Design review of a nanobody against a putative Se/S carrier protein-like domain

The target was a putative Se/S carrier protein-like domain-containing protein from the Cyanobacteriota/Melainabacteria group, and the sequence used may be only one domain of it. Its site comprised one face of a helix, a proline-rich strand and a loop leading into another strand.

Target sequence: MGESVLHKDNNTVQMRTILTFPTLHQVLAAEKALRNNEPTKTAARPTPTPPGLGSAICGMSLELLEKENLPKVLECLAKSSLNPAGVHEV

Starting nanobody (VHH, 122 residues): QVQLQESGGGSVQPGGSLTLSCAASGYIGRILASGWFRQAPGKENEGVAAINLRRGTTTYADSVKGRFTISRDNAKDTVYLRMNSLKPEDTAIYYCASIYREYPDDRLEMYWGQGTQVTVSS

Numbering is sequential along each chain and follows no antibody scheme. On the target, the helix contributed L24, H25, L28, A29, E31, K32 and R35, the strands R45 to P48 and M60, and the loop A56 to G59. All structures and effects reported here came from computational prediction, and none was measured. Each design made substitutions in the parent, meaning the best nanobody up to that point.

With S34R in CDR1, the nanobody was predicted to bind far more loosely than the parent. The small serine had only grazed the target's L24 and L28, and the model could not place the arginine variant reliably. A long, charged side chain may have been hard to accommodate so near the binding face.

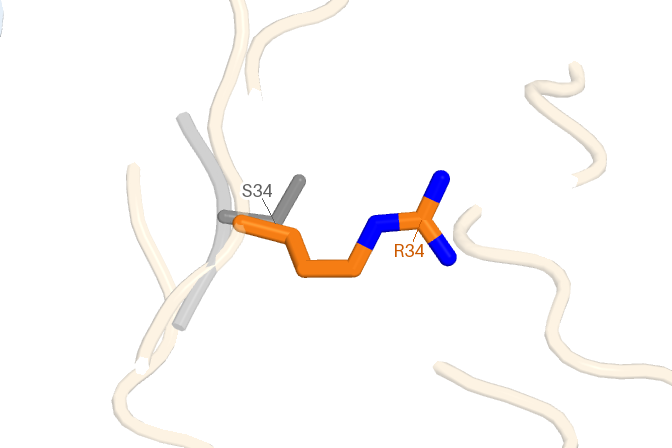
S34R is overlaid on the parent's pose, with the old side chain gray and the new one orange; target residues are blue in these close-ups, but none is near enough to appear here. In every panel, a dashed line is a polar contact in that particular model; only those that persist from model to model count as bonds in the text.

I99V and L108M, evaluated together in CDR3, gave much weaker predicted binding. I99 had rested against the target's L28, P46 and M60, and L108 against its T47 and P48. The variant had no dependable binding mode. Both substitutions kept hydrophobic character while altering shape, which suggested that hydrophobicity alone was insufficient, although the pair could not show which one mattered.

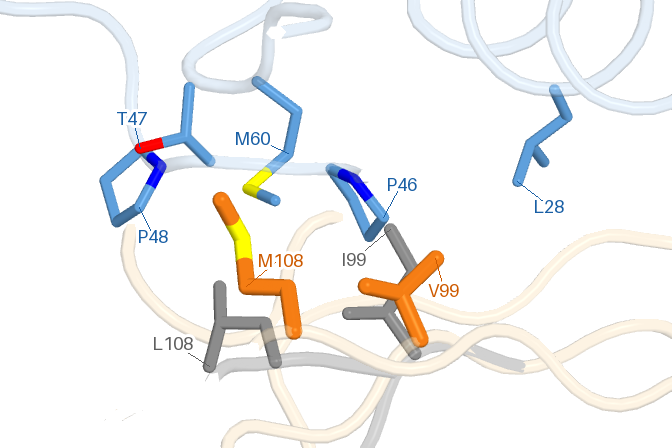
I99V and L108M are overlaid on the parent's pose with target L28, P46, T47, P48 and M60.

Swapping in A97L and L108G, both in CDR3, produced a far weaker binder in the model. A97 had sat lightly against the target's L28, where leucine might have been too large. Glycine removed the side chain that had covered the target's T47 and P48. Either could have left the complex as poorly defined as it was.

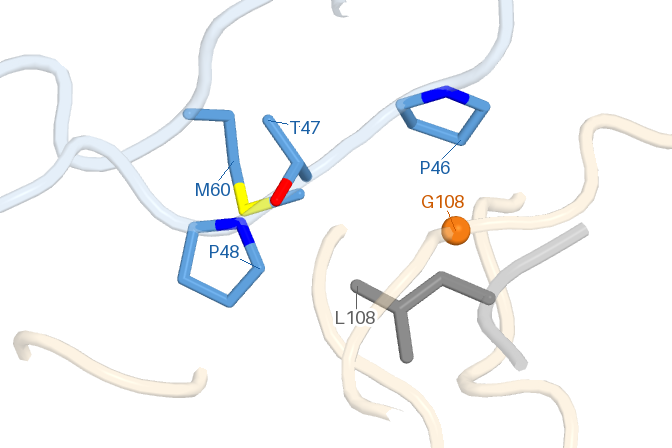
L108G is overlaid on the parent's pose with target P46, T47, P48 and M60.

The variant carrying S34L in CDR1 and T59K in CDR2 was predicted to lower affinity sharply. S34 had been marginally in contact with the target's L24 and L28, and T59 with its H25 and I57. No trustworthy arrangement emerged with the larger residues. Light contact evidently did not guarantee spare room, though neither substitution could be singled out.

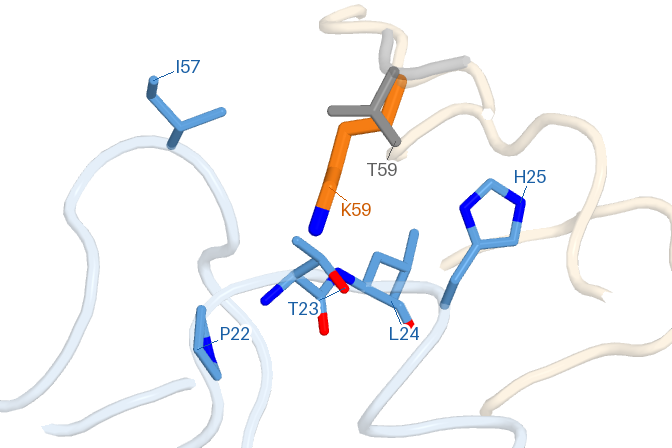
T59K is overlaid on the parent's pose with target P22, T23, L24, H25 and I57.

With N52I in CDR2 and M110D in CDR3, modelled binding was much looser. N52 had hydrogen-bonded to the backbone of the target's C58, which an isoleucine side chain cannot do. M110 had lain against the target's L28, E31 and P46, with a backbone hydrogen bond to R35. Aspartate would have brought a negative charge close to that E31. Both were plausible liabilities, and the variant's placement was uncertain.

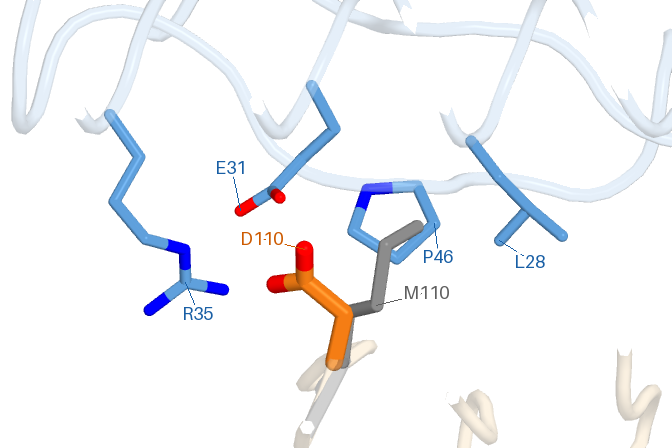
M110D is overlaid on the parent's pose with target L28, E31, R35 and P46.

An evaluation of L108M with E109R in CDR3 predicted far weaker binding than the parent's. E109 had formed a salt bridge with the target's R45, so arginine would have replaced attraction with repulsion. Methionine also changed the fit against the target's T47 and P48. The model settled on no reliable complex, and the effect of the charge reversal was not isolated.

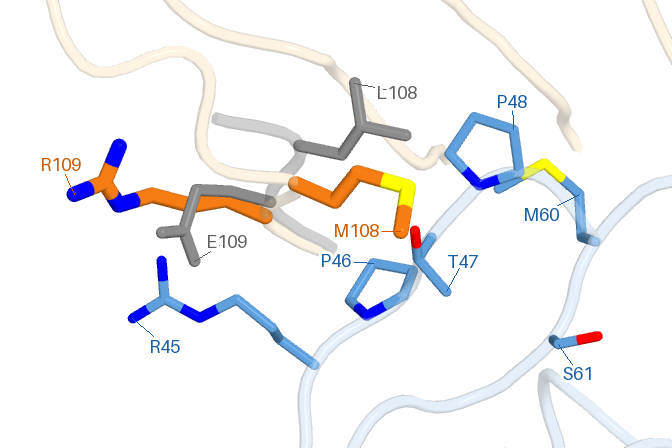
L108M and E109R are overlaid on the parent's pose with target R45 to P48, M60 and S61.

Introducing R54K in CDR2 and L108I in CDR3 left a weaker predicted binder. R54 had brushed the target's P48, while L108 had covered T47 and P48. Lysine kept the charge and isoleucine the size, yet the docking became uncertain. Branching closer to the backbone may have suited the target's strand less well, but the lysine could also have contributed.

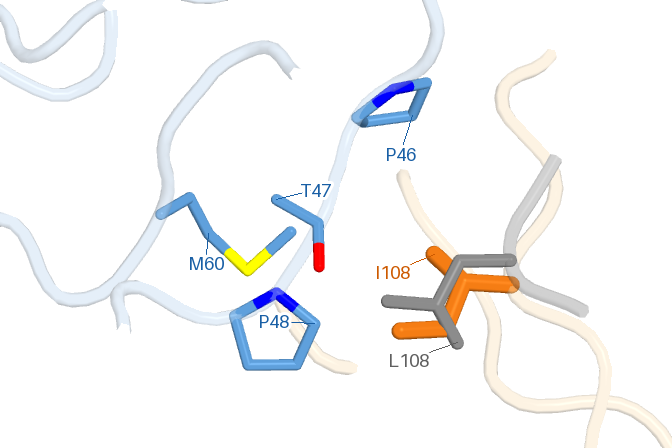
L108I is shown with target P46, T47, P48 and M60.

T59I alone, in CDR2, was computed to be strongly affinity-lowering. Threonine had made only slight contact with the target's H25 and I57, and the isoleucine variant could not be positioned with confidence. Those contacts did not explain so large an effect. Isoleucine keeps threonine's branching, so the missing hydroxyl or the added bulk was the likely cause.

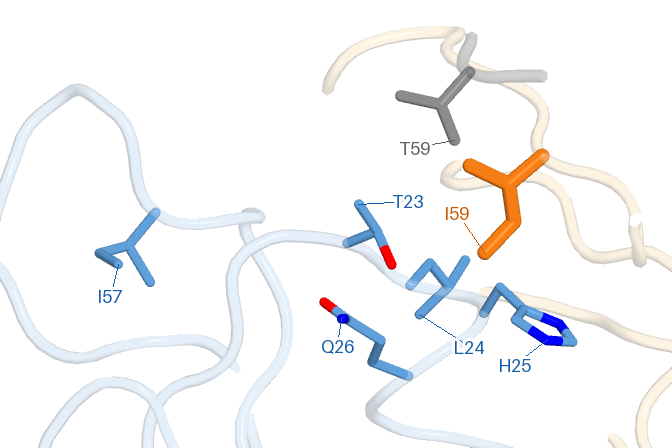
T59I is shown with target T23, L24, H25, Q26 and I57.

With L108Y in CDR3, the nanobody was predicted to bind more tightly, and this design became the parent. Leucine had contacted the target's T47 and P48, whereas tyrosine lay against P46 and P48. Aromatic rings often stack well on proline rings, which probably explained the gain. It came despite the loss of a backbone hydrogen bond from the binder's A50 to the target's H25, and of contact between the binder's R55 and the target's G59.

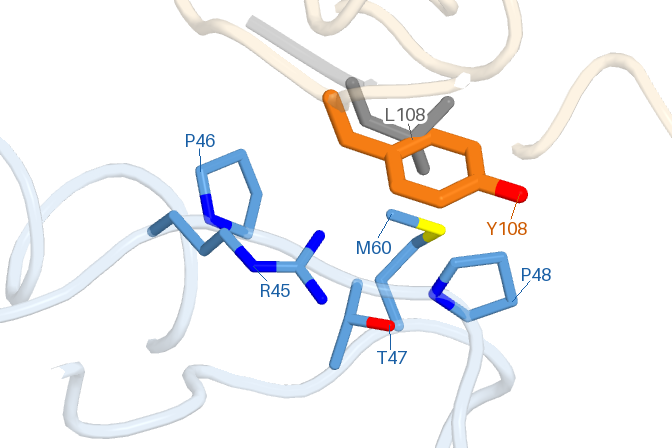
L108Y is shown with target R45, P46, T47, P48 and M60.

L32Q in CDR1 and R107Y in CDR3, evaluated together, gave stronger predicted binding, and both were carried forward. L32 had skimmed the target's P48, while glutamine made no lasting contact. R107 had no steady partner in the parent, and tyrosine just reached the target's R45. Removing a positive charge from that neighborhood may have helped, but the credit could not be divided.

The contacts along the helix also shifted. The binder's T59 gained hydrogen bonds to the target's H25, including its backbone, while the binder's V48 lost its backbone bond to that residue. Framework F37 exchanged the target's H25 and L28 for K32.

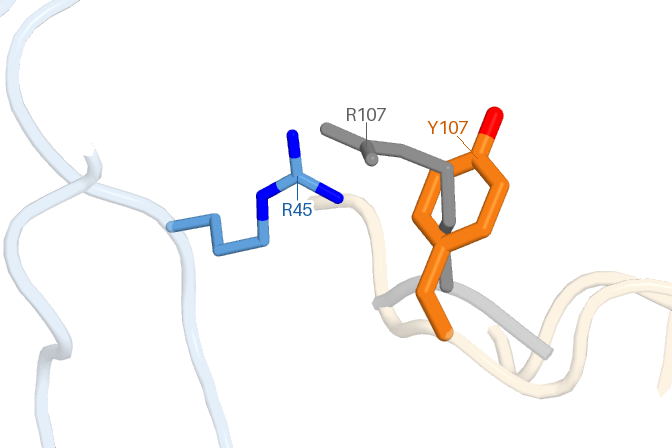
R107Y is shown with target R45.

Swapping in Y108P made a much weaker binder in the prediction. The tyrosine ring had covered the target's P46 and P48, and without it no convincing complex formed. Proline offers far less surface and restricts the backbone, so it may have both uncovered the strand and reshaped CDR3.

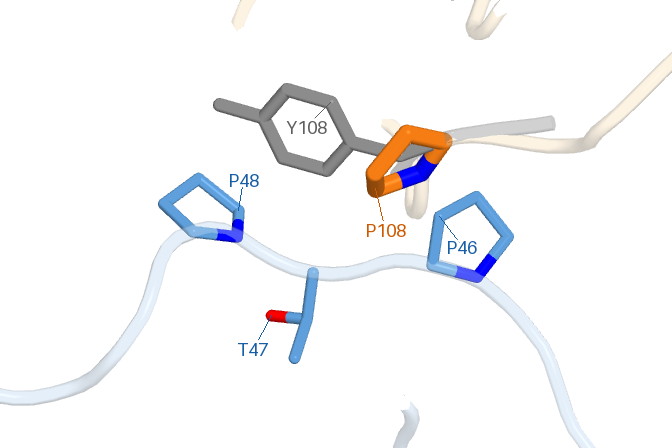
Y108P is overlaid on the parent's pose with target P46, T47 and P48.

The variant combining G35I in CDR1 with Y108N in CDR3 was predicted to reduce affinity greatly. G35 had been just within reach of the target's L28, where a branched side chain might have crowded the helix. Asparagine offered a small polar group to the target's P46 and P48 in place of an aromatic face. The binding geometry was unresolved, and either substitution could have been responsible.

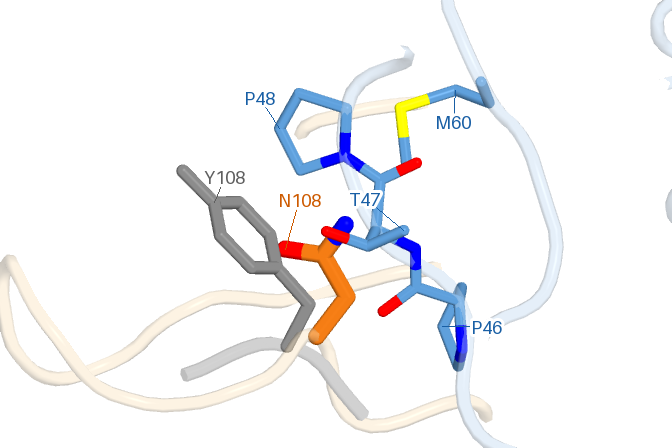
Y108N is overlaid on the parent's pose with target P46, T47, P48 and M60.

With I99V alone, the nanobody bound far more loosely in the model. In this parent, I99 had fitted against the target's P46 and M60, and the valine variant had no reliable placement. Valine is only one carbon smaller, so this patch appeared to need the full reach of isoleucine. The same substitution could therefore have accounted for the earlier result with I99V and L108M.

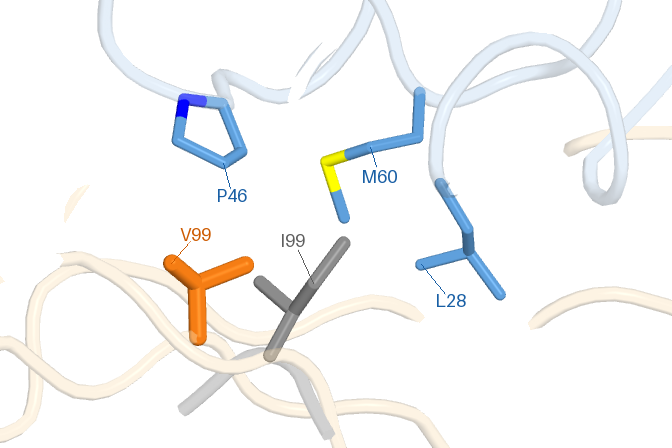
I99V is shown with target L28, P46 and M60.

Evaluating G35L in CDR1 with I99R in CDR3 gave far weaker predicted binding. Leucine added bulk where glycine had narrowly met the target's L28. Arginine put a charge where isoleucine had met the nonpolar P46 and M60 of the target. The model found no credible orientation, consistent with a snug hydrophobic region, although the two effects remained entangled.

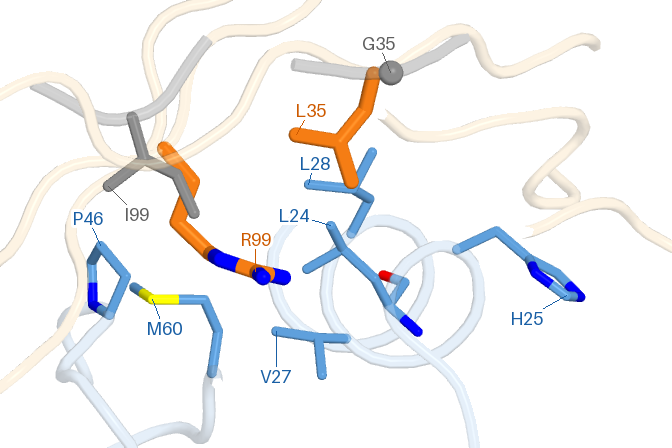
G35L and I99R are overlaid on the parent's pose with target L24, H25, V27, L28, P46 and M60.

Putting in T59A yielded a much weaker predicted binder. In this parent, T59 had leaned on the target's T23 and hydrogen-bonded to H25 and its backbone. Alanine has no hydroxyl, and the variant's docking was doubtful. Since both smaller and larger replacements had fared badly, the position seemed to favor threonine's combination of compact size and polarity.

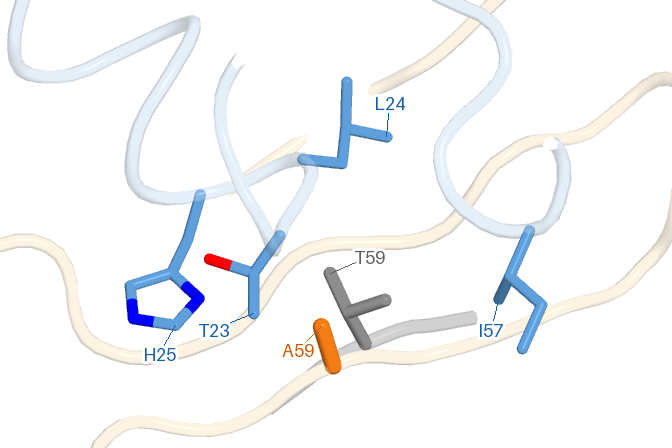
T59A is shown with target T23, L24, H25 and I57.

The pairing of S34K in CDR1 with T57V in CDR2 was computed to be severely affinity-lowering. S34 had only grazed the target's L28, and T57 had no persistent contact in this parent, so lost contacts did not account for the ill-defined complex. Every enlargement of S34 had done poorly, perhaps by disturbing the nanobody's own structure, though only arginine had been tested alone.

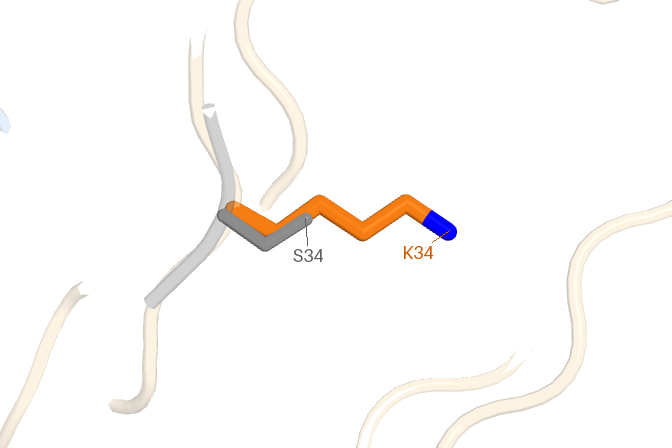
S34K is overlaid on the parent's pose, with no target residue near enough to be drawn.

With E109S and M110A in CDR3, modelled binding was tighter, and this design became the parent. E109 no longer held its original salt bridge and merely brushed the target's P46, as serine did afterward. Alanine gave up methionine's contacts with the target's L28 and P46 but kept the contact with E31 and the backbone hydrogen bond to R35.

Elsewhere, the binder's W36 gained a backbone hydrogen bond to the target's H25, and F37 moved back to H25 and L28 from the target's A29 and K32. The binder's T59 lost contact with the target's T23. Smaller side chains may have let the framework seat better on the helix, but neither substitution was tested separately.

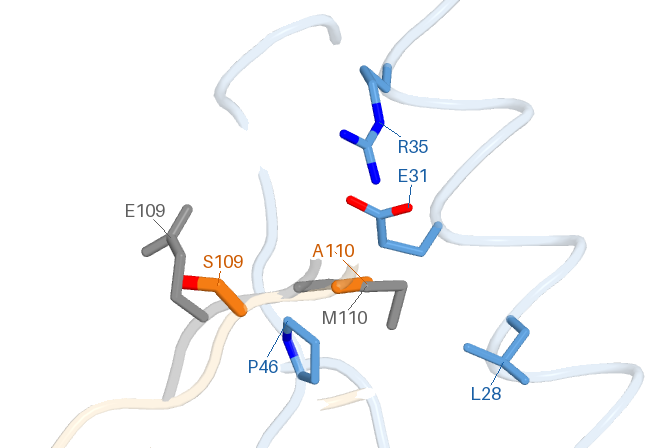
E109S and M110A are shown with target L28, E31, R35 and P46.

R101L and Y108P, evaluated together in CDR3, were predicted to bind more weakly than the parent. Position 101 had no steady target contact as either residue. Proline lay against the target's R45 and P46, leaving the P48 that tyrosine had covered. The drop was milder than with Y108P before, but both the parent and the accompanying substitution differed. Both results were consistent with a preference for the aromatic ring.

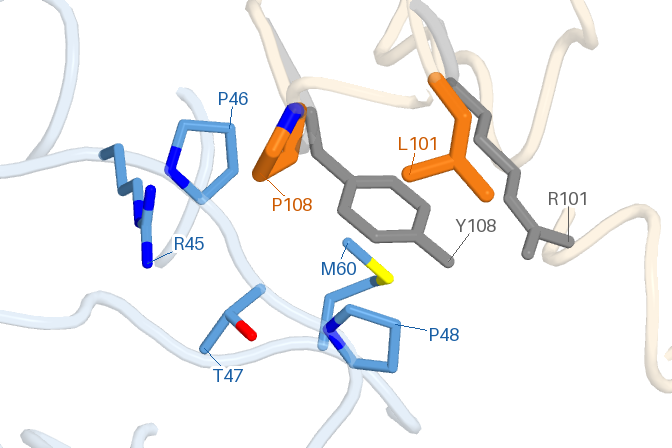
R101L and Y108P are shown with target R45, P46, T47, P48 and M60.

Swapping in Y103D left predicted binding about the same, and the parent was retained. Neither tyrosine nor aspartate at this CDR3 position made lasting contact with the target, which probably explained why so large a chemical change mattered so little.

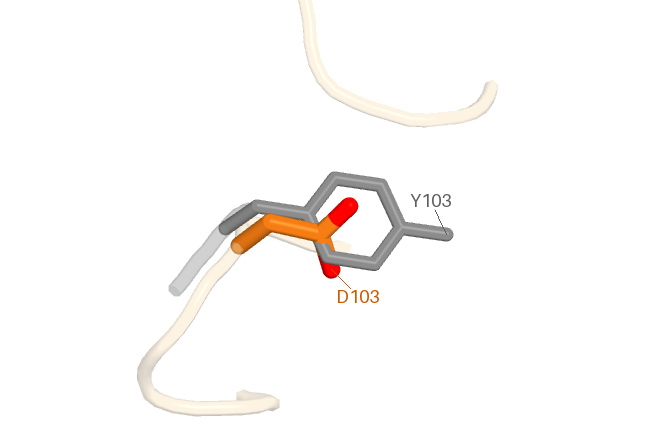
Y103D is shown, with no target residue near enough to be drawn.

The best design overall carried L32Q, R107Y, L108Y, E109S and M110A. It was predicted to bind far better than the starting nanobody, with a confidently modelled interface.

Final sequence: QVQLQESGGGSVQPGGSLTLSCAASGYIGRIQASGWFRQAPGKENEGVAAINLRRGTTTYADSVKGRFTISRDNAKDTVYLRMNSLKPEDTAIYYCASIYREYPDDYYSAYWGQGTQVTVSS

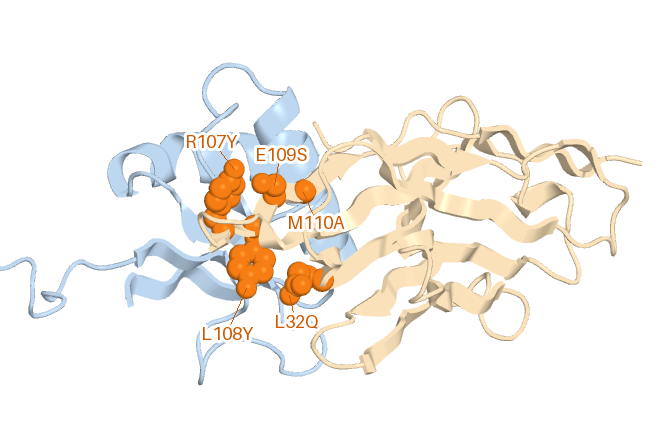
The whole final complex is shown with the target pale blue, the binder pale orange and the side chains that differ from the start as orange spheres.

Taken together, the predictions favored a binder that held the target's helix, strand and loop at once. On the helix, the target's L24, H25, L28 and K32 were covered by the binder's small A33, A50 and A97 and aromatic F37 and W112. The target's H25 also made backbone hydrogen bonds with the binder's W36, V48 and A49. At the target's loop, the binder's polar N52, R55 and T57 bonded to the backbone of C58, A56 and I57, respectively.

The clearest side-chain preferences were for isoleucine at binder position 99, against the target's L28, P46 and M60, and tyrosine at 108, across its P46 and P48. Threonine was favored at binder position 59, although its hydrogen bonds were not a constant feature of the models. Small, uncharged residues at 109 and 110 were favored as a pair, with the backbone bond to the target's R35 preserved, and a salt bridge to its R45 proved unnecessary.

The predictions argued against shortening I99, replacing T59, removing the ring at 108 or enlarging S34. On the weaker evidence of paired substitutions, they also discouraged bulk at binder positions 35 and 97, a nonpolar residue at 52, a positive charge near the target's R45 or its hydrophobic patch, and a negative charge beside its E31.